# A nanobody on the alanine-rich helices of a DUF1542 domain

A lone asparagine stood near one end of the site, a polar amide on a helical surface made largely of alanine. It belonged to the target, a DUF1542 domain-containing protein from Carnobacteriaceae bacterium zg-84, and the binder was a nanobody (VHH). Nothing here was measured; all structures and binding effects were computational predictions.

Target sequence, possibly one domain of the protein: MKSNAKQDIDTAAEKAKEAIDNSDLPEDVKTKAKDAVEKAKEAAKQAIDNATTDADVNTEKKLVNKR

Starting nanobody: QVQLVESGGGLVQAGGSLRLSCAASGRTDDIATVGWFRQAPGKEREIVGAINDLLDLTYYADSVRGRVTISRDYAQNTVYLQMNSLKPEDTAVYYCAAQTIDNIGNPYYLSAYAYWGQGTQVTVSS

Structure prediction before any mutation:
Amino acid sequence: MKSNAKQDIDTAAEKAKEAIDNSDLPEDVKTKAKDAVEKAKEAAKQAIDNATTDADVNTEKKLVNKR
Amino acid sequence: QVQLVESGGGLVQAGGSLRLSCAASGRTDDIATVGWFRQAPGKEREIVGAINDLLDLTYYADSVRGRVTISRDYAQNTVYLQMNSLKPEDTAVYYCAAQTIDNIGNPYYLSAYAYWGQGTQVTVSS
């Protein structure tokens, strides 16, 4: 189970959305940017899940760090 | 549209270091993820690593663990791949690729990248 890595991803996504909300960007741009953050969050979680499954040898690469 | 151009490839002795650059132009504000891939002769193209700017996350293949670093220069719209402790096995054509904010997918999958550079040759001699 990769709960710590996925929790870090959730935290990074919330921080990114908070920064977008606090910006001077137009509302439609904020909405698009936050949607992209949500998609990036799900993609990162998929990357972690694929790195831990025995059935997907070509994705044995692992998420190495979070920033 | 996004254009990517790799540079920095060349011949280096084993144990050496090399920094590759991926310069982006066009609609660069649409770029969400930049990935580095490589293809050795007779082998399939494989992930080296990736950086996602929206979450400030980096990803690395196990085969390069501890030997590479990906970084970004926003002012120059350039992503770098720093490779250290190079081995003959690292000999390959290195490609950068990009995902856009409208089409974000798993950073390890080639099929998730819509834009590709032409590649730069890295040759590591023993």

Residues are numbered sequentially along each chain, not by an antibody scheme. The nanobody met the target through CDR2, around positions 52 to 59, and CDR3, around 101 to 109. Each mutant was made from the best design so far and compared with it.

## The contact loops and their charged edge

The first mutant was D56Q/D102Q/I104F/Y108L. Binder D56 had rested against target R67, D102 had formed a salt bridge with target K32, I104 had covered target A36, K39 and A40, and Y108 had touched target A47. This binder was predicted to be far weaker than the starting design. It had no reliable pose, and the effect of removing charges could not be separated from that of reshaping the nonpolar contacts.

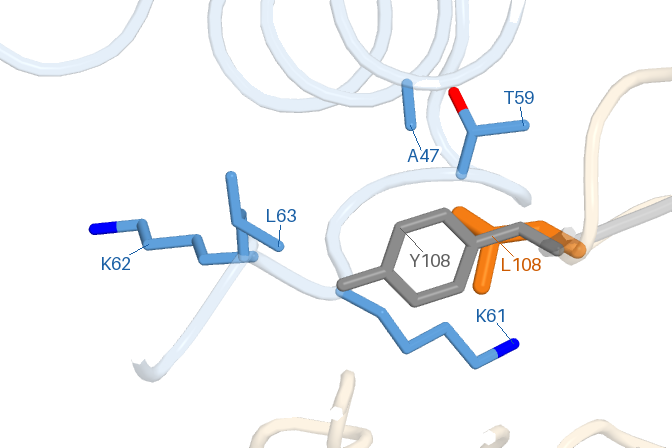
Y108L, laid onto the earlier pose, near target A47 and L63, with the old side chain gray, the new one orange and target residues blue. Each close-up shows one of several predicted models, with close polar atoms joined by dashes; the text goes by what most predictions agree on, which may be fewer bonds.

D53L replaced a CDR2 aspartate that had no steady contact with the target. The mutation was computed to be unfavorable for binding. The mutant could not be placed with confidence, and no lost contact explained the result.

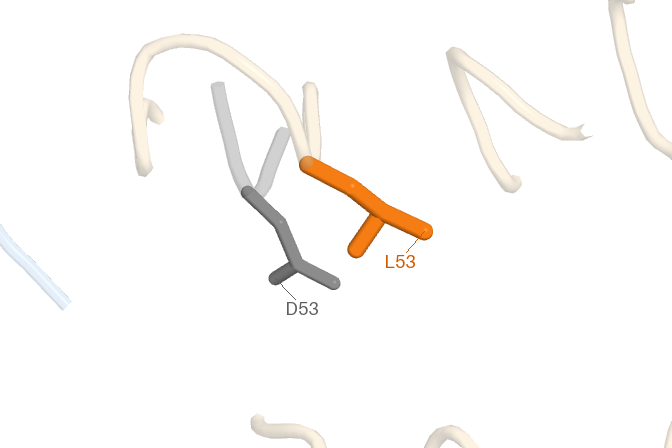
D53L, with no target residue close enough to be drawn.

T58S/I101W/D102Y/P107L altered both loops. Binder T58 had grazed target L63 and V64, I101 had touched target A36, D102 had paired with target K32, and P107 had lain on target A43 and A47. Against the best design so far, the mutant was predicted to lose by a wide margin. No dependable pose emerged. Larger side chains and the loss of proline's rigidity may have disturbed CDR3, but no single mutation could be blamed.

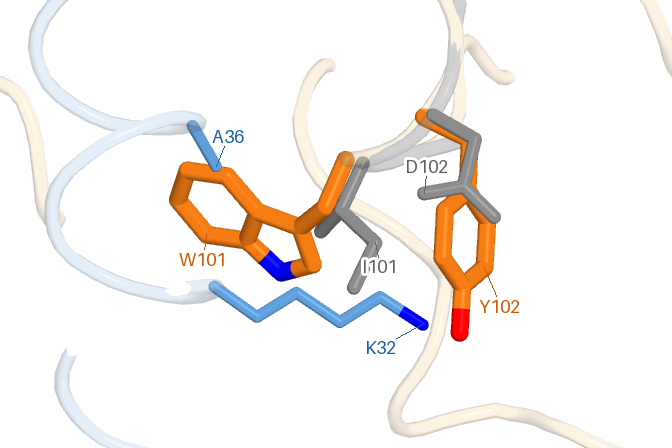
I101W and D102Y, laid onto the earlier pose, beside target K32 and A36.

D102E lengthened the acid paired with target K32 by one methylene. Predicted binding was comparable to that of the starting design, which was retained. E102 kept the salt bridge and also packed against the lysine, suggesting that either acid could reach this flexible partner.

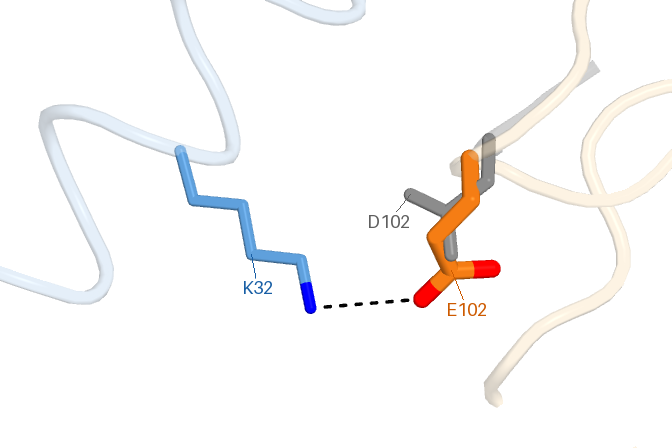
D102E beside target K32.

P107W put an indole where the binder's proline had lain on target A43 and A47. The mutation was modelled as about neutral for binding and was not carried forward. In a shifted pose, W107 met target A44. Binder L55 gained target A12, binder L57 gained target I9 and A12, and binder L54 lost target A40. The gains and losses may have roughly cancelled.

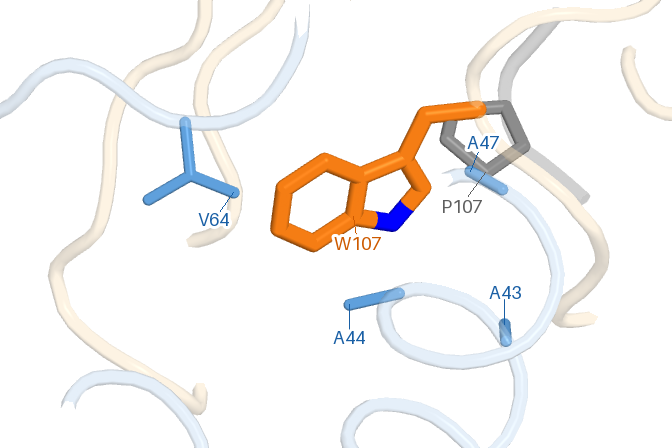
P107W with target A43, A44, A47 and V64.

## The central alanines and their flanks

L54D/L55F/Y59M/Y109F spanned the site. Binder L54 had covered target A36, V37 and A40, while L55 had touched target A13 and A40. Binder Y59 had lain on target A44, A47 and L63, and Y109 had hydrogen-bonded to target N50. The mutant was expected to lose on binding to the best design so far, and its placement was uncertain. A carboxylate on a nonpolar patch and a missing tyrosine hydroxyl were plausible costs, though neither was tested alone.

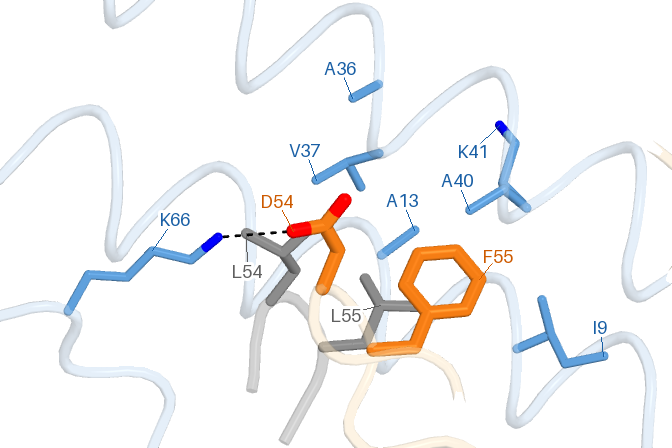
L55F and L54D near target A13, A36, V37 and A40.

N106F exchanged a small CDR3 amide, which had rested on target A47, for a phenyl ring. The resulting binder was predicted to be much weaker, with no trustworthy pose. Added hydrophobic surface was apparently no substitute for the size or polarity of asparagine, even opposite an alanine.

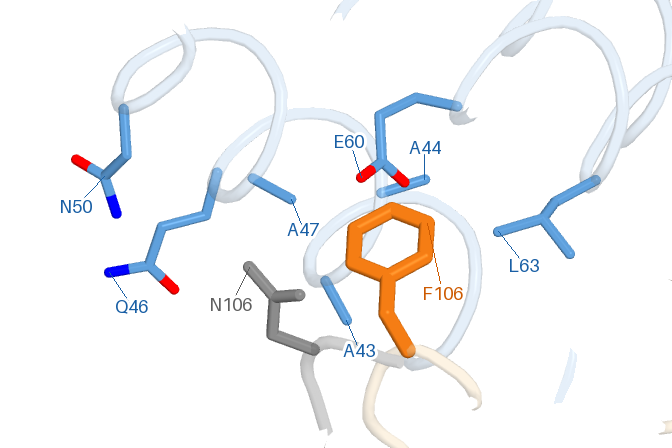
N106F near target A43, Q46, A47 and N50.

L55G/D56K/D102L/I104G changed both nonpolar and acidic positions. Binder L55 had touched target A13 and A40, and I104 target A36, K39 and A40; the binder's D56 and D102 had faced target R67 and K32, respectively. The combination was computed to be strongly unfavorable for binding and gave no reliable pose. Glycines would leave the alanines uncovered, and a lysine might repel the target's arginine, but the causes could not be disentangled.

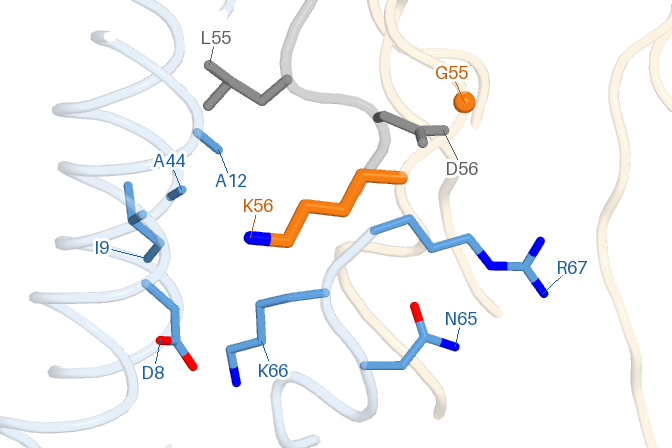
L55G and D56K, laid onto the earlier pose, near target I9, A12, K66 and R67.

N52V/D53L/Y59I/Y108W made both loops more hydrophobic. Binder N52 had only brushed target A40, and D53 had no steady partner. Binder Y59 had lain on target A44, A47 and L63, and Y108 on target A47. Against the best design so far, this mutant was predicted to win on binding, and all four mutations were carried forward.

The pose shifted, and W108 spread over target A47, N50 and A55, while binder L55 reached target A12 and binder L57 reached target I9. V52 and I59 made only glancing contact, and L53 had no steady contact. A broad indole plausibly suited this surface of short side chains, although the credit belonged to the set. D53L had been unfavorable alone, so either its effect depended on context or the other mutations outweighed it.

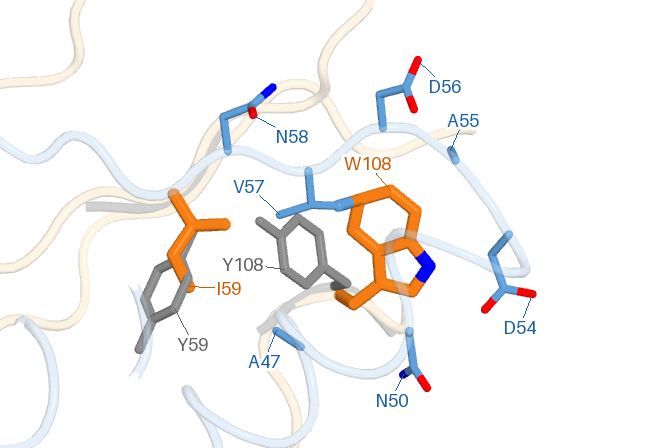
Y108W and Y59I, with the old binder laid onto the new pose, near target A47, N50 and A55.

## CDR2 between the target helices

L55K placed a charge where the binder's leucine now bridged target A12, A13 and A40. This binder was predicted to be weaker than the best design so far. K55 lay against target I9 and A12 in a shifted pose, and binder L54 moved from target A36 onto A12, A13 and K41. In CDR3, I104 lost target A36 and N106 lost target Q46. The alanines offered an ammonium group no partner, which may have driven the rearrangement.

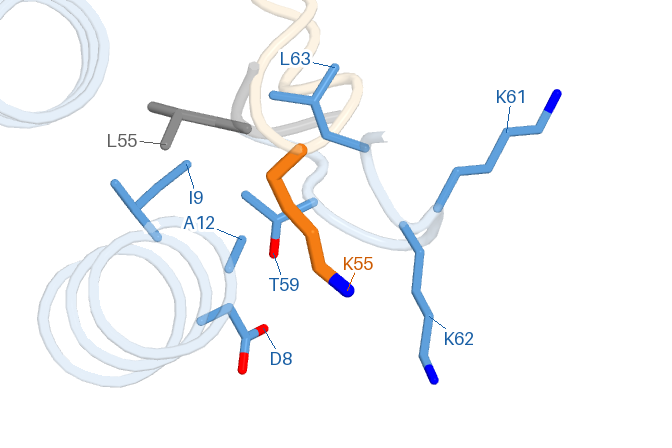
L55K, with the old binder laid onto the new pose, near target D8, I9 and A12.

L55P replaced the same leucine, over target A12, A13 and A40, with a compact ring. The mutation was modelled as highly unfavorable for binding, and no convincing pose was found. Proline probably lacked leucine's reach, and it may also have strained the loop backbone.

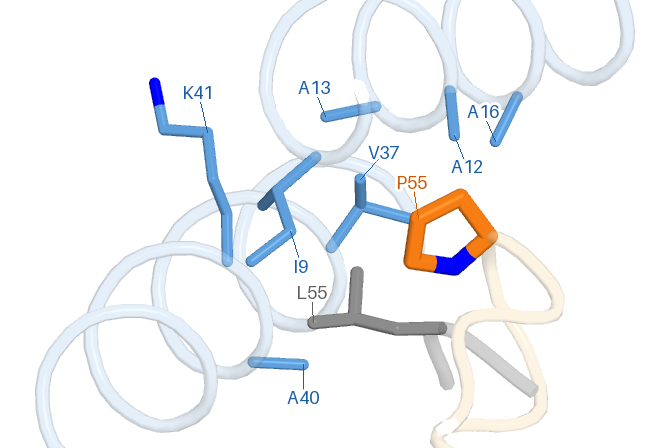
L55P among target A12, A13, V37 and A40.

## CDR3 along the helix from A36 to N50

G105E added an acidic side chain where the binder's glycine had just grazed target A43. The mutant was expected to win on binding against the best design so far, and G105E was kept. The pose shifted, yet E105 still only skimmed that alanine. The contacts did not explain the gain; an effect on loop shape or long-range electrostatics was possible.

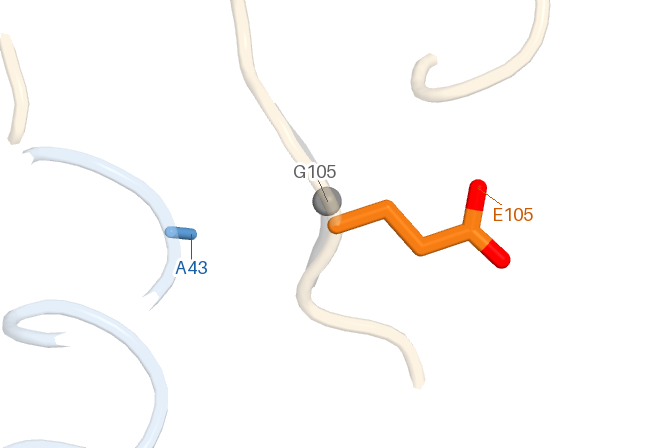
G105E beside target A43.

N106Y altered a binder residue that by now packed against target Q46 and A47 and hydrogen-bonded to the A47 backbone and to N50. The tyrosine binder was predicted to be far weaker and could not be placed reliably. As with phenylalanine, the ring probably fitted poorly where a short amide had sat, and a distant hydroxyl did not compensate.

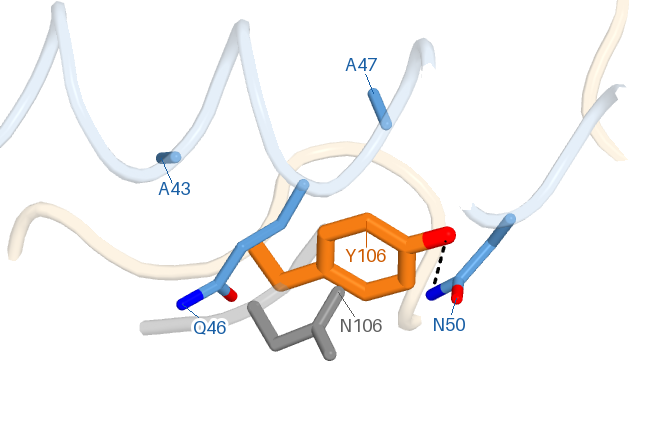
N106Y with target A43, Q46, A47 and N50.

L54M/D56Q/I104R/N106Y combined that tyrosine with three other mutations. Binder L54 had touched target A36 and V37, binder D56 no longer had a steady partner, I104 had covered target A36, K39 and A40, and N106 had engaged target Q46, A47 and N50. The set was computed to be very unfavorable for binding, with no dependable pose. N106Y alone had caused a large loss, so little could be inferred about the others, though an arginine near target K39 risked repulsion.

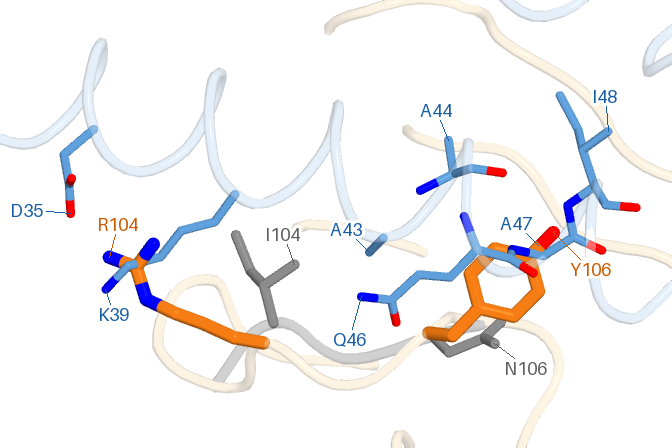
N106Y and I104R, laid onto the earlier pose, near target K39, A43, Q46 and A47.

## The I9 and N50 sides of the interface

L57I moved the branch point of the CDR2 side chain that touched target I9. Against the best design so far, it was predicted to win on binding, and it was carried forward. In the shifted pose, I57 covered target I9 and A12, binder I59 settled onto target A44 and I48, and binder L54 left target V37. Because the two isomers have similar size and hydrophobicity, the gain probably came from shape.

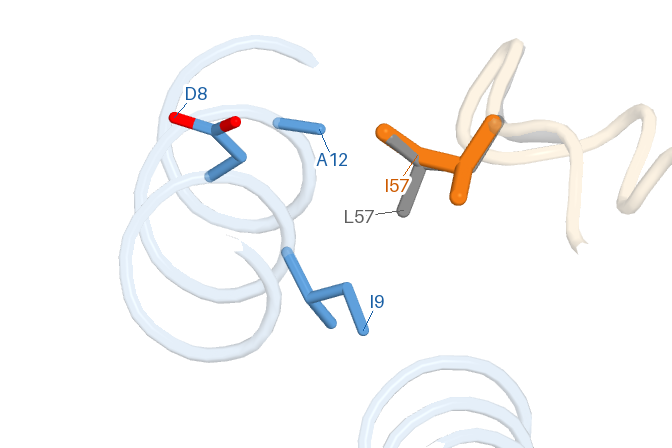
L57I, with the old binder laid onto the new pose, beside target D8, I9 and A12.

N106D put a carboxylate in place of the binder amide that lay on target Q46 and A47 and bonded to the A47 backbone and N50. This binder was predicted to be much weaker. D106 kept the same modelled contacts, although the pose shifted and binder I59 lost target I48, so contacts alone hardly explained so large a loss. Aspartate normally cannot donate a side-chain hydrogen bond and is costly to desolvate. Together with the aromatic mutants, this suggested a need for a small, neutral amide.

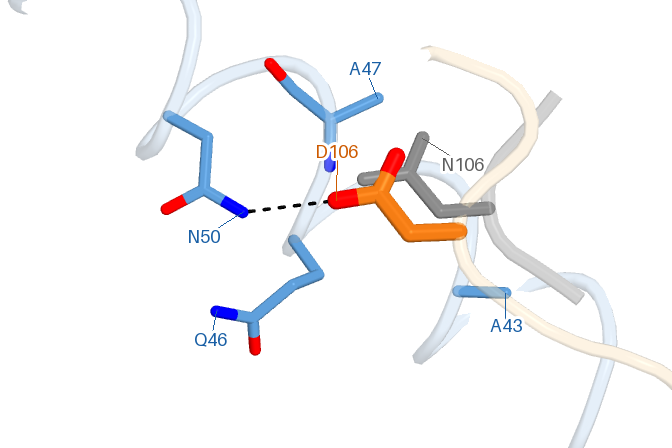
N106D with target A43, Q46, A47 and N50.

L55F enlarged the binder leucine lying across target A12, A13 and A40. The mutation was modelled as strongly unfavorable for binding. F55 kept those partners and added target V37 and K41, while binder L54 gained target V37 but lost A36 and A40. The ring may have won its contacts by displacing its neighbor. Along with lysine and proline, it pointed to a position suited to leucine's particular shape and nonpolar character.

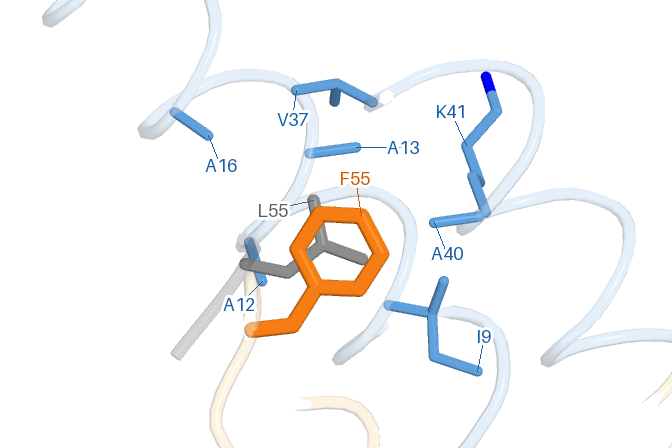
L55F among target A12, A13, V37, A40 and K41.

L55W/I59F/N106H/W108H introduced new rings in both loops. Binder L55 had covered target A12, A13 and A40, and I59 target A44 and I48. Binder N106 had engaged target Q46, A47 and N50, and W108 target A47, N50 and A51. The mutant was expected to lose heavily to the best design so far, and its pose was unresolved. This agreed with the earlier results for rings at binder positions 55 and 106, without isolating any mutation.

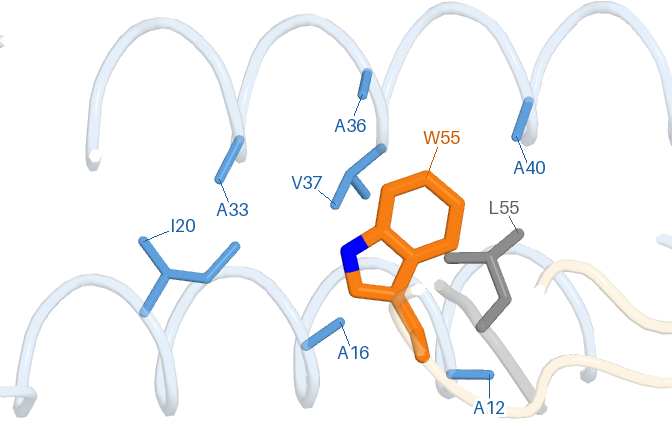
L55W near target A12, A16, A36, V37 and A40.

## The whole interface

The best design overall carried N52V/D53L/L57I/Y59I/G105E/Y108W. It was predicted to bind far better than the starting nanobody, and its interface was modelled with moderate confidence.

Final nanobody: QVQLVESGGGLVQAGGSLRLSCAASGRTDDIATVGWFRQAPGKEREIVGAIVLLLDITIYADSVRGRVTISRDYAQNTVYLQMNSLKPEDTAVYYCAAQTIDNIENPWYLSAYAYWGQGTQVTVSS

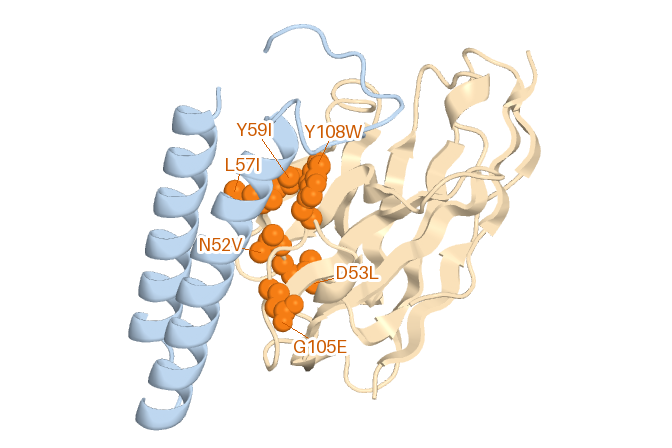
The final complex, with the target pale blue, the binder pale orange and the side chains that differ from the start as orange spheres.

The predictions favored medium-sized, branched aliphatic side chains over the target's alanines. In CDR2, L54 covered target A36 and A40, L55 target A12, A13 and A40, I57 target I9 and A12, and I59 target A44 and I48. In CDR3, I104 continued this layer over target A36, K39 and A40, and P107, where tryptophan was also tolerated, lay on target A43 and A47.

Around target N50, they favored asparagine at binder position 106, hydrogen-bonded to that residue and to the target's A47 backbone. Nearby, binder W108 supplied a broad ring and Y109 a further hydrogen bond, although neither was tested alone. Glutamate was preferred to glycine at binder position 105 for reasons the contacts left open, and the early salt bridge to target K32 was not among the final contacts.

The changes to avoid, by these predictions, were lysine, proline or an aromatic ring at binder position 55, and an aromatic ring or aspartate at 106. On this target they rewarded well-matched shape and a well-placed amide more than added bulk.